# Design review: a nanobody against guanyl-specific ribonuclease Sa

The target was guanyl-specific ribonuclease Sa, a bacterial enzyme that cuts RNA at guanosine; the sequence shown may be one domain of it. The binder was a nanobody, a single antibody domain that reaches its target mainly through three loops, CDR1 to CDR3. Both chains are numbered sequentially as shown, not by an antibody scheme.

Target sequence: MRGDDRRGDAYPAFLPREAHDVLRRIAAGGPFDHRQDGSTFQNRENRLPKQPRGYYREYTVETPGSDDRGARRIVTGGDPPREYFYSDDHYRSFRRFDLAEGASR

Starting design: QVQLQESGGGLVQAGSSLRLACAATGSNFRILSSGWYRQAPGKQRGMVAIIYLSGRTNYADSVKGRFTISRDNAKNTVYLQMNSLKPEDTATYYCHAQTEETRGGLYLFLSYWGQGTQVTVSS

Predicted complex (target, then binder):
Amino acid sequence: MRGDDRRGDAYPAFLPREAHDVLRRIAAGGPFDHRQDGSTFQNRENRLPKQPRGYYREYTVETPGSDDRGARRIVTGGDPPREYFYSDDHYRSFRRFDLAEGASR
Amino acid sequence: QVQLQESGGGLVQAGSSLRLACAATGSNFRILSSGWYRQAPGKQRGMVAIIYLSGRTNYADSVKGRFTISRDNAKNTVYLQMNSLKPEDTATYYCHAQTEETRGGLYLFLSYWGQGTQVTVSS
Repeated sequence: MRGDDRRGDAYPAFLPREAHDVLRRIAAGGPFDHRQDGSTFQNRENRLPKQPRGYYREYTVETPGSDDRGARRIVTGGDPPREYFYSDDHYRSFRRFDLAEGASR
Repeated sequence: QVQLQESGGGLVQAGSSLRLACAATGSNFRILSSGWYRQAPGKQRGMVAIIYLSGRTNYADSVKGRFTISRDNAKNTVYLQMNSLKPEDTATYYCHAQTEETRGGLYLFLSYWGQGTQVTVSS
């Protein structure tokens, strides 16, 4: 029997729900809530693989109840994005994840 | 499930124009972005032009001023108008779309590719 529940959530369990909205906005080209969203992530501490300037972009993931941007971020790589990374500690560590790919005909 | 169908490729002389079309069909989807990539033999597939749901566009430097991307939301179709074609534009052109799909109360973000259409520009 096909089990849609096994594939019903395209997002890794570690992503907070607020990250889902950000991913949709990234795919739609905006709009974003913070002026820093979509800007270059410099990767100065080389915690991600070295890439040309402009390859990485950063986006804020809202922290419920916070008055500021908080520490949650998505970083994308490539234009359009081909790589996705999530940080909940203001870029000190990252978890790489992928988005589902639809059938190609 | 979404299907992408390209059309409009062909063999033309340098300086000519072509218009590519890519129609998306399916149910319960919304296109968040769509556009065109191209791949010449021995090269990696590269972005040509993208149009986002927001209306923003992005073009490869090599096609700026010559190519224009546009869309018809009622038909879920994206177009690439290619003017002043050069031999260097010769490639297989692939349509790409990123969608938001709703199924059983769940949201899926999916990426689709067309089969490709050949554009050949002779000198």

Nothing here was tested in a laboratory: the structures are computed, and each effect was called from how a structure prediction model rated the interface.

In the starting model, the binder's CDR2 lay along the target's A28 and G29, where L53 and S54 made backbone hydrogen bonds to A28. I50 and framework residue Y37 rested on the target's P80, and N58 hydrogen-bonded to D79. L32 in CDR1 covered A27 and A28. The long CDR3 supplied the rest: E100 formed a salt bridge with the target's R24, F109 lay against Y11, L23 and R24, and L110, S111 and Y112 followed the loop from A100 to A103. Each variant below was built on the baseline, meaning the best design so far.

## 1. L32->S + Y107->V + S111->A

In the baseline, L32 (CDR1) packed against the target's A27 and A28. In CDR3, Y107 only grazed G8, while S111 held G102 through a backbone-to-backbone hydrogen bond. With all three changes in place, predicted binding was weaker, and the baseline stayed. The model could not settle on a placement for the variant, so new contacts cannot be read. Trading L32 for a small polar serine probably cost greasy contact with the alanines, though the changes were not separated.

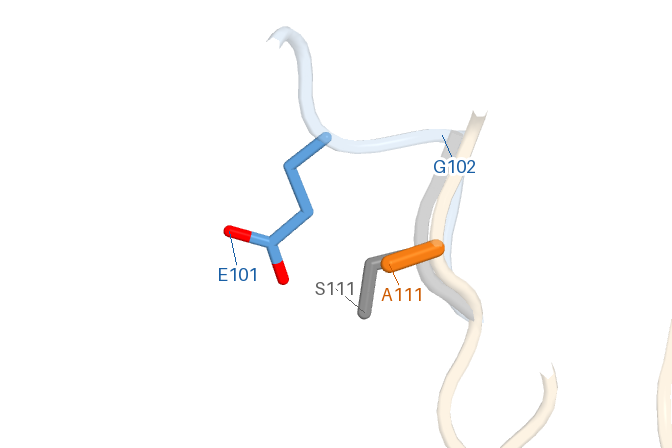
S111->A laid onto the earlier design's pose near target residues E101 and G102, with the old side chain gray, the new one orange and the target blue. The close-ups each come from a single predicted structure, whose polar contacts are dashed; only those that persist from model to model count as bonds in the text.

## 2. R56->T + F109->Y

R56 (CDR2) lightly brushed the target's G29. F109 (CDR3) did more, its ring lying against Y11, L23 and R24. The modelled interface deteriorated with this pair, and neither change was kept. No trustworthy arrangement emerged. Tyrosine keeps the ring but adds a polar hydroxyl, which may have suited the greasy side of this pocket less well; the contribution of R56->T is unknown.

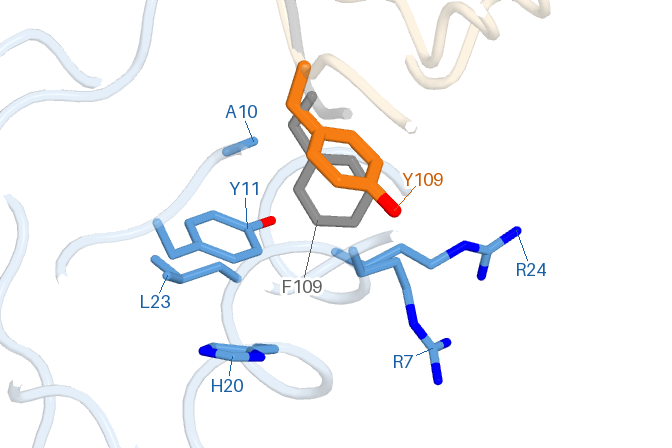
Close-up of F109->Y with target residues including Y11, L23 and R24.

## 3. Y52->F + Q98->L

Y52 (CDR2) covered the target's A28 and G29, and Q98, early in CDR3, leaned on A27. Together the changes made predicted binding weaker, so the baseline was unchanged. Again the variant's position was too uncertain to interpret. Both new side chains are greasy and similar in size to the old ones, so the contacts do not explain the loss.

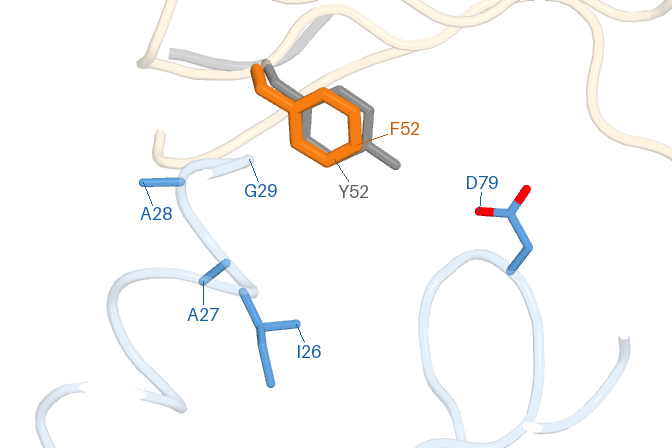
Close-up of Y52->F with target residues including A27, A28 and G29.

## 4. Y107->R + S111->F

Y107 still only grazed the target's G8, and S111 offered little beyond its backbone bond to G102. This variant's modelled interface improved greatly, and both changes were carried forward. F111 now packed on L99, A100 and E101, with backbone-to-backbone hydrogen bonds to A100 and G102. R107 sat near R24, a pairing of like charges that should not help by itself. The likelier source of the gain is F111's large aromatic surface, although the changes arrived together.

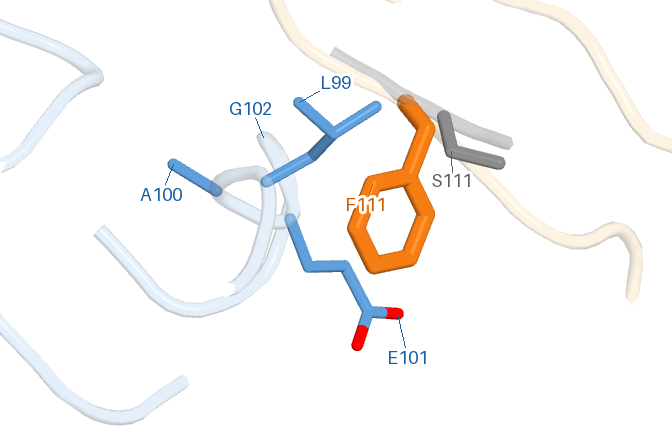
Close-up of S111->F with target residues L99, A100, E101 and G102.

## 5. R30->D + I50->M

R30 (CDR1) placed a positive charge near the target's R24, also positive, while I50 (CDR2) packed on P80. Predicted binding was essentially unchanged, and the baseline was retained. D30 found no lasting partner, so the reversed charge earned no visible attraction to R24. M50 touched P80 only lightly. Methionine is also greasy, which may be why the swap was tolerated.

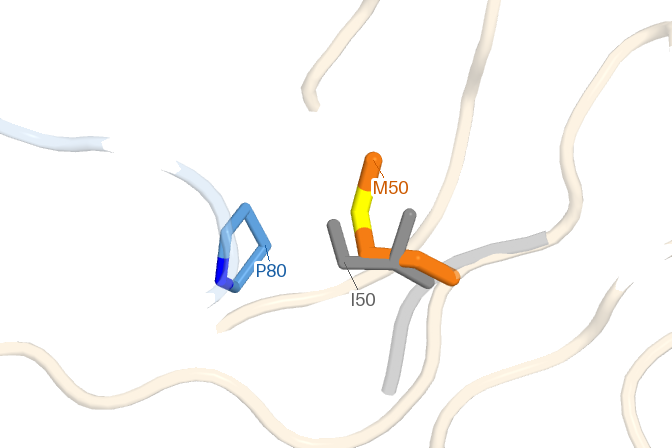
Close-up of I50->M with target residue P80.

## 6. S54->D + R103->Y

S54 (CDR2) fitted closely against the target's A28 and G29, with hydrogen bonds from both its backbone and its side chain. R103 (CDR3) had no lasting contact. The modelled interface deteriorated badly, and neither change was adopted. D54 lost its hold on the target, N58 lost its hydrogen bond to D79, and Y103 gained nothing. A likely reason is that D54 brought negative charge to a region that already contains the target's negative D79.

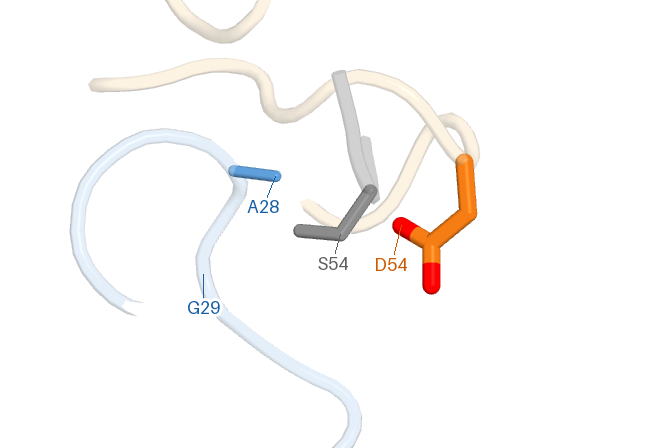
Close-up of S54->D with target residues A28 and G29.

## 7. Q98->F + R107->Y + F109->L

Q98 touched the target's A27, R107 sat near the like-charged R24, and F109 lay against Y11 and R24. With these CDR3 changes, predicted binding was stronger, and all three joined the baseline. F98 reached A27 and P81, L109 settled against L23 and L99, and Y107 had no lasting contact. More greasy surface at 98 and 109 plausibly helped, but the share owed to each change is unknown.

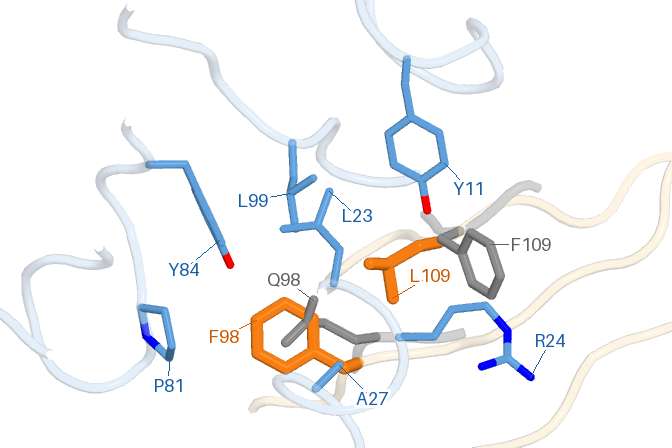
Close-up of F109->L and Q98->F with target residues including A27, P81, L23 and L99.

## 8. L32->W + F98->L + L110->M

L32 packed on the target's A27 and A28, F98 on A27 and P81, and L110 on A100 and G102. The variant fared much worse: its modelled interface deteriorated sharply, and the baseline held. The binder could not be placed with any assurance. Tryptophan is far bulkier than leucine and may have been too large beside the alanines, but the other changes could have contributed.

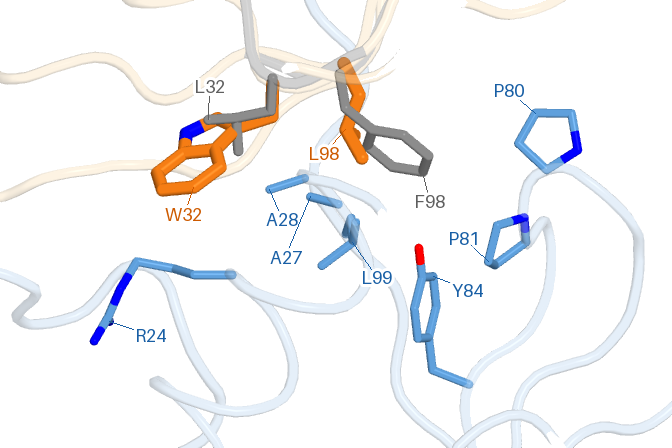
Close-up of L32->W and F98->L with target residues including A27, A28 and P81.

## 9. L109->R + Y112->P

L109 nestled against the target's L23 and L99, while Y112, near the end of CDR3, lay on G102. Predicted binding was far weaker with this pair, and the baseline stood. The model proposed no dependable pose. A charged arginine is a poor substitute for leucine between two greasy residues, a probable part of the loss; Y112->P was not tested alone.

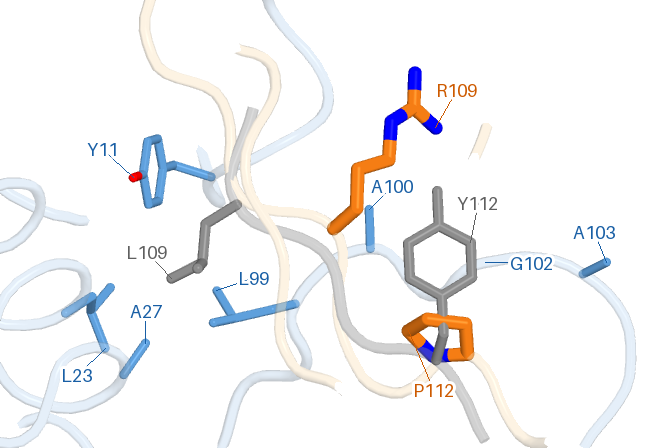
Close-up of L109->R and Y112->P with target residues including L23, L99 and G102.

## 10. L108->T + L109->F

L108 packed on the target's G8, and its neighbor L109 on L23 and L99. The outcome was a severe deterioration of the modelled interface, and both leucines were kept. T108 moved onto D9, while F109 returned to Y11 and R24, giving up L23 and L99. Losing leucine's greasy surface at both contacts probably hurt, even though F98 gained contact with P80.

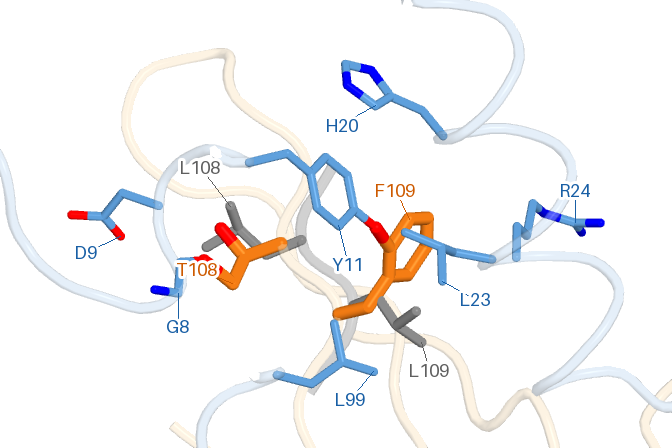
Close-up of L109->F and L108->T with target residues including D9, Y11, L23 and R24.

## 11. F98->L + E100->D

F98 packed on the target's A27 and P81, and E100 formed a salt bridge with R24. Predicted binding was about the same, so the baseline was not replaced. L98 kept A27 but not P81, and D100 barely reached R24. Aspartate has the same charge on a shorter side chain, which fits the weakened contact. Small gains by S54 on G29 and L106 on R7 may have balanced the losses.

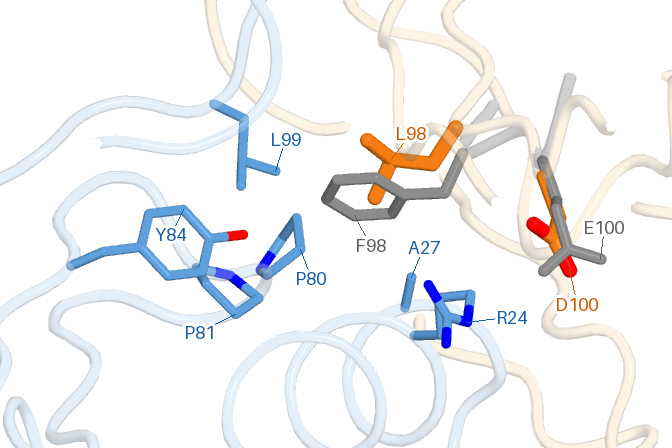
Close-up of F98->L and E100->D with target residues including R24, A27 and P81.

## 12. Y52->N + L109->Y

Y52 covered the target's A28 and G29, and L109 packed on L23 and L99. Combining these changes left predicted binding much weaker, and neither was retained. The resulting pose was too unsure to describe. Asparagine is small and polar, so it probably could not replace the broad tyrosine ring, though L109->Y may also have done harm.

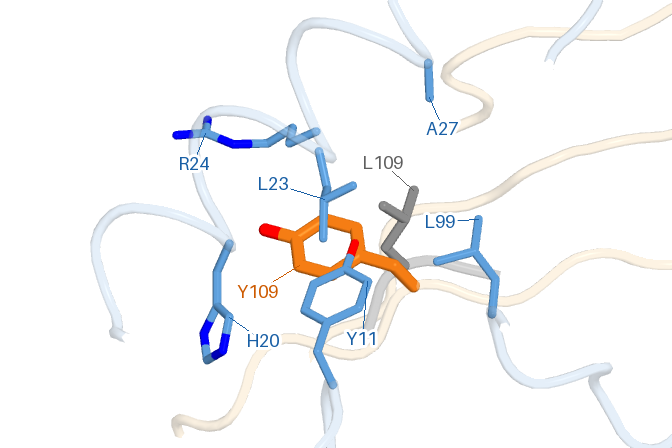
Close-up of L109->Y with target residues including Y11, L23, R24 and L99.

## 13. S33->N + Y107->R

S33 (CDR1) made a side-chain hydrogen bond to the backbone of the target's A27, whereas Y107 had no lasting contact. The modelled interface improved, and both changes entered the baseline. N33 kept the bond to A27. R107 packed on R24 and formed backbone hydrogen bonds to Y11 and R24. Those bonds may have outweighed the repulsion between the arginines, but the two changes were not tested apart.

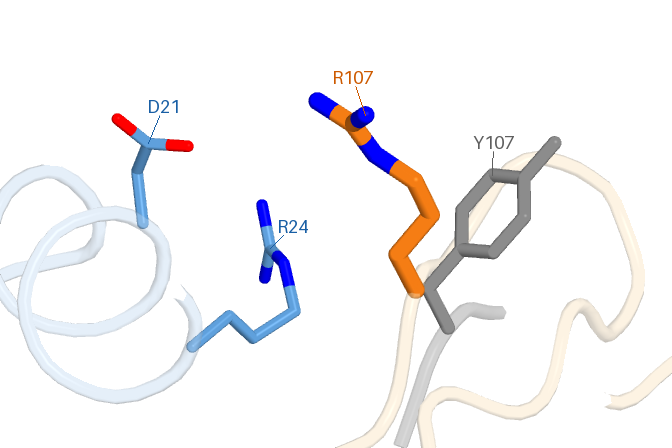
Close-up of Y107->R with target residues D21 and R24.

## 14. R103->Y + L110->I

R103 only skimmed the target's R7 and G8, while L110 packed on A10, A100 and G102. Predicted binding was weaker, and the baseline remained. Y103 and I110 both ended up against R6, and R107 lost its backbone bonds to Y11 and R24. Isoleucine is as greasy as leucine but differently branched, so shape may matter at 110; the part played by R103->Y is unclear.

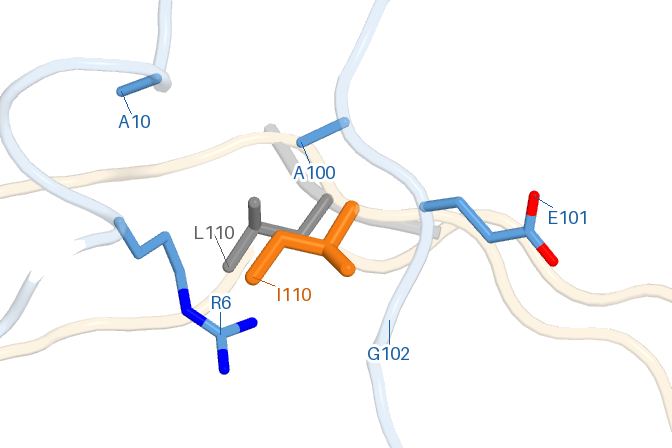
Close-up of L110->I with target residues including R6, A10, A100 and G102.

## 15. L108->F + L109->V + F111->N

L108 packed on the target's A10. L109 touched Y11, L23, R24 and L99 and made a backbone hydrogen bond to Y11, while F111 covered L99, A100 and E101. The modelled interface deteriorated drastically, and none of the changes was kept. No credible placement survived. Replacing F111's ring with a small polar side chain probably removed much of the packing, but this test cannot divide the blame.

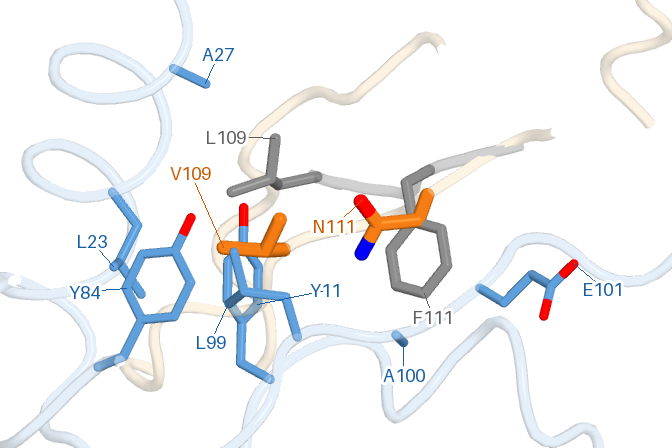
L109->V and F111->N laid onto the earlier design's pose, with target residues including L23, L99, A100 and E101.

## 16. Y52->S + L108->I + L110->V

Y52 packed on the target's A27, A28 and G29, L108 on A10, and L110 on A10, A100 and G102. Predicted binding fell steeply, leaving the baseline in place. The whole binder shifted. S52 merely skimmed A28 and G29, I108 kept A10, and V110 moved to A100 and E101. Serine's small size probably left the Y52 surface uncovered, though the other changes may have added to the shift.

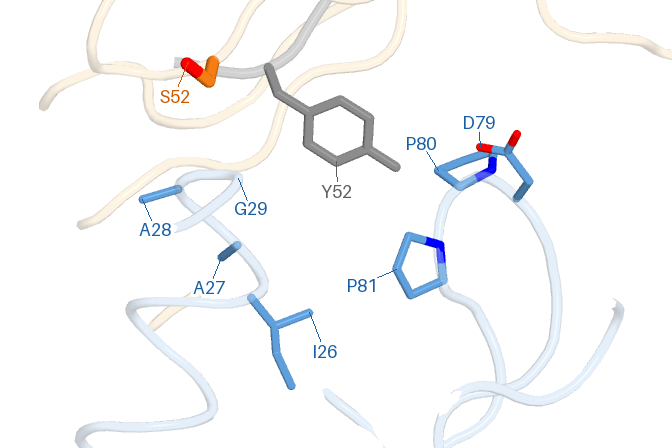
Close-up of Y52->S with target residues including A27, A28, G29 and P80.

## 17. I50->F + S54->H

I50 packed on the target's P80, and S54 held A28 and G29 through hydrogen bonds and close contact. The modelled interface was about as good as before, and the baseline was not changed. F50 stayed on P80, while H54 only lightly met A28 and G30. Phenylalanine's greasy surface suits proline, and new packing by N33 on A27 may have helped offset what S54 gave up.

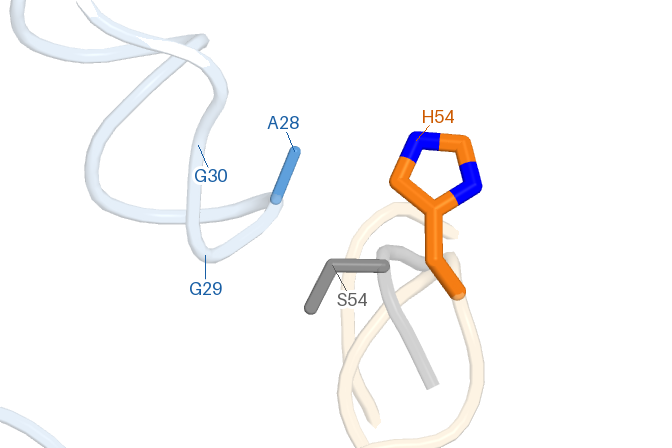
Close-up of S54->H with target residues A28, G29 and G30.

## The best design

The best design overall was the variant from trial 13. It differed from the start by S33->N, Q98->F, Y107->R, F109->L and S111->F, and its predicted binding was far stronger.

Final design: QVQLQESGGGLVQAGSSLRLACAATGSNFRILNSGWYRQAPGKQRGMVAIIYLSGRTNYADSVKGRFTISRDNAKNTVYLQMNSLKPEDTATYYCHAFTEETRGGLRLLLFYWGQGTQVTVSS

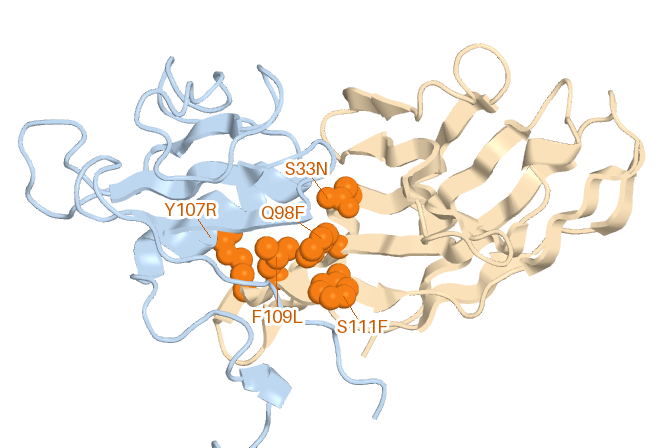
The whole final complex, with the target pale blue, the binder pale orange and the side chains that differ from the start shown as orange spheres.

## What this target wants from a binder

The predictions favor a greasy CDR3 against the target's L23, L99 and A100. Position 111 gives the clearest signal: phenylalanine came with a large gain, while alanine and asparagine appeared only in weaker variants. Leucine is favored at 109, since arginine, tyrosine, phenylalanine and valine all accompanied losses there. Leucine also looks best at 108 and 110, though every replacement was tested in company. Position 98 favors a greasy residue; phenylalanine came with a gain, and leucine was tolerated once.

Along A27 to G29, the predictions favor leucine at 32 and tyrosine at 52, where every substitute tried came with a loss. At 54, serine fits well and histidine was tolerated, but aspartate is best avoided. Facing P80, position 50 accepted isoleucine, methionine or phenylalanine, so it needs a greasy side chain more than a particular one.

Polar contacts complete the picture. A negative residue at 100 suits the target's R24, with glutamate making the firmer contact, and N58 pairs with D79. Asparagine at 33 keeps the bond to A27. Arginine at 107 is promising but unresolved: it arrived with gains twice, yet replacing it with tyrosine was also part of an improvement. The main things to avoid are small or polar substitutes at the greasy positions, and added negative charge near D79.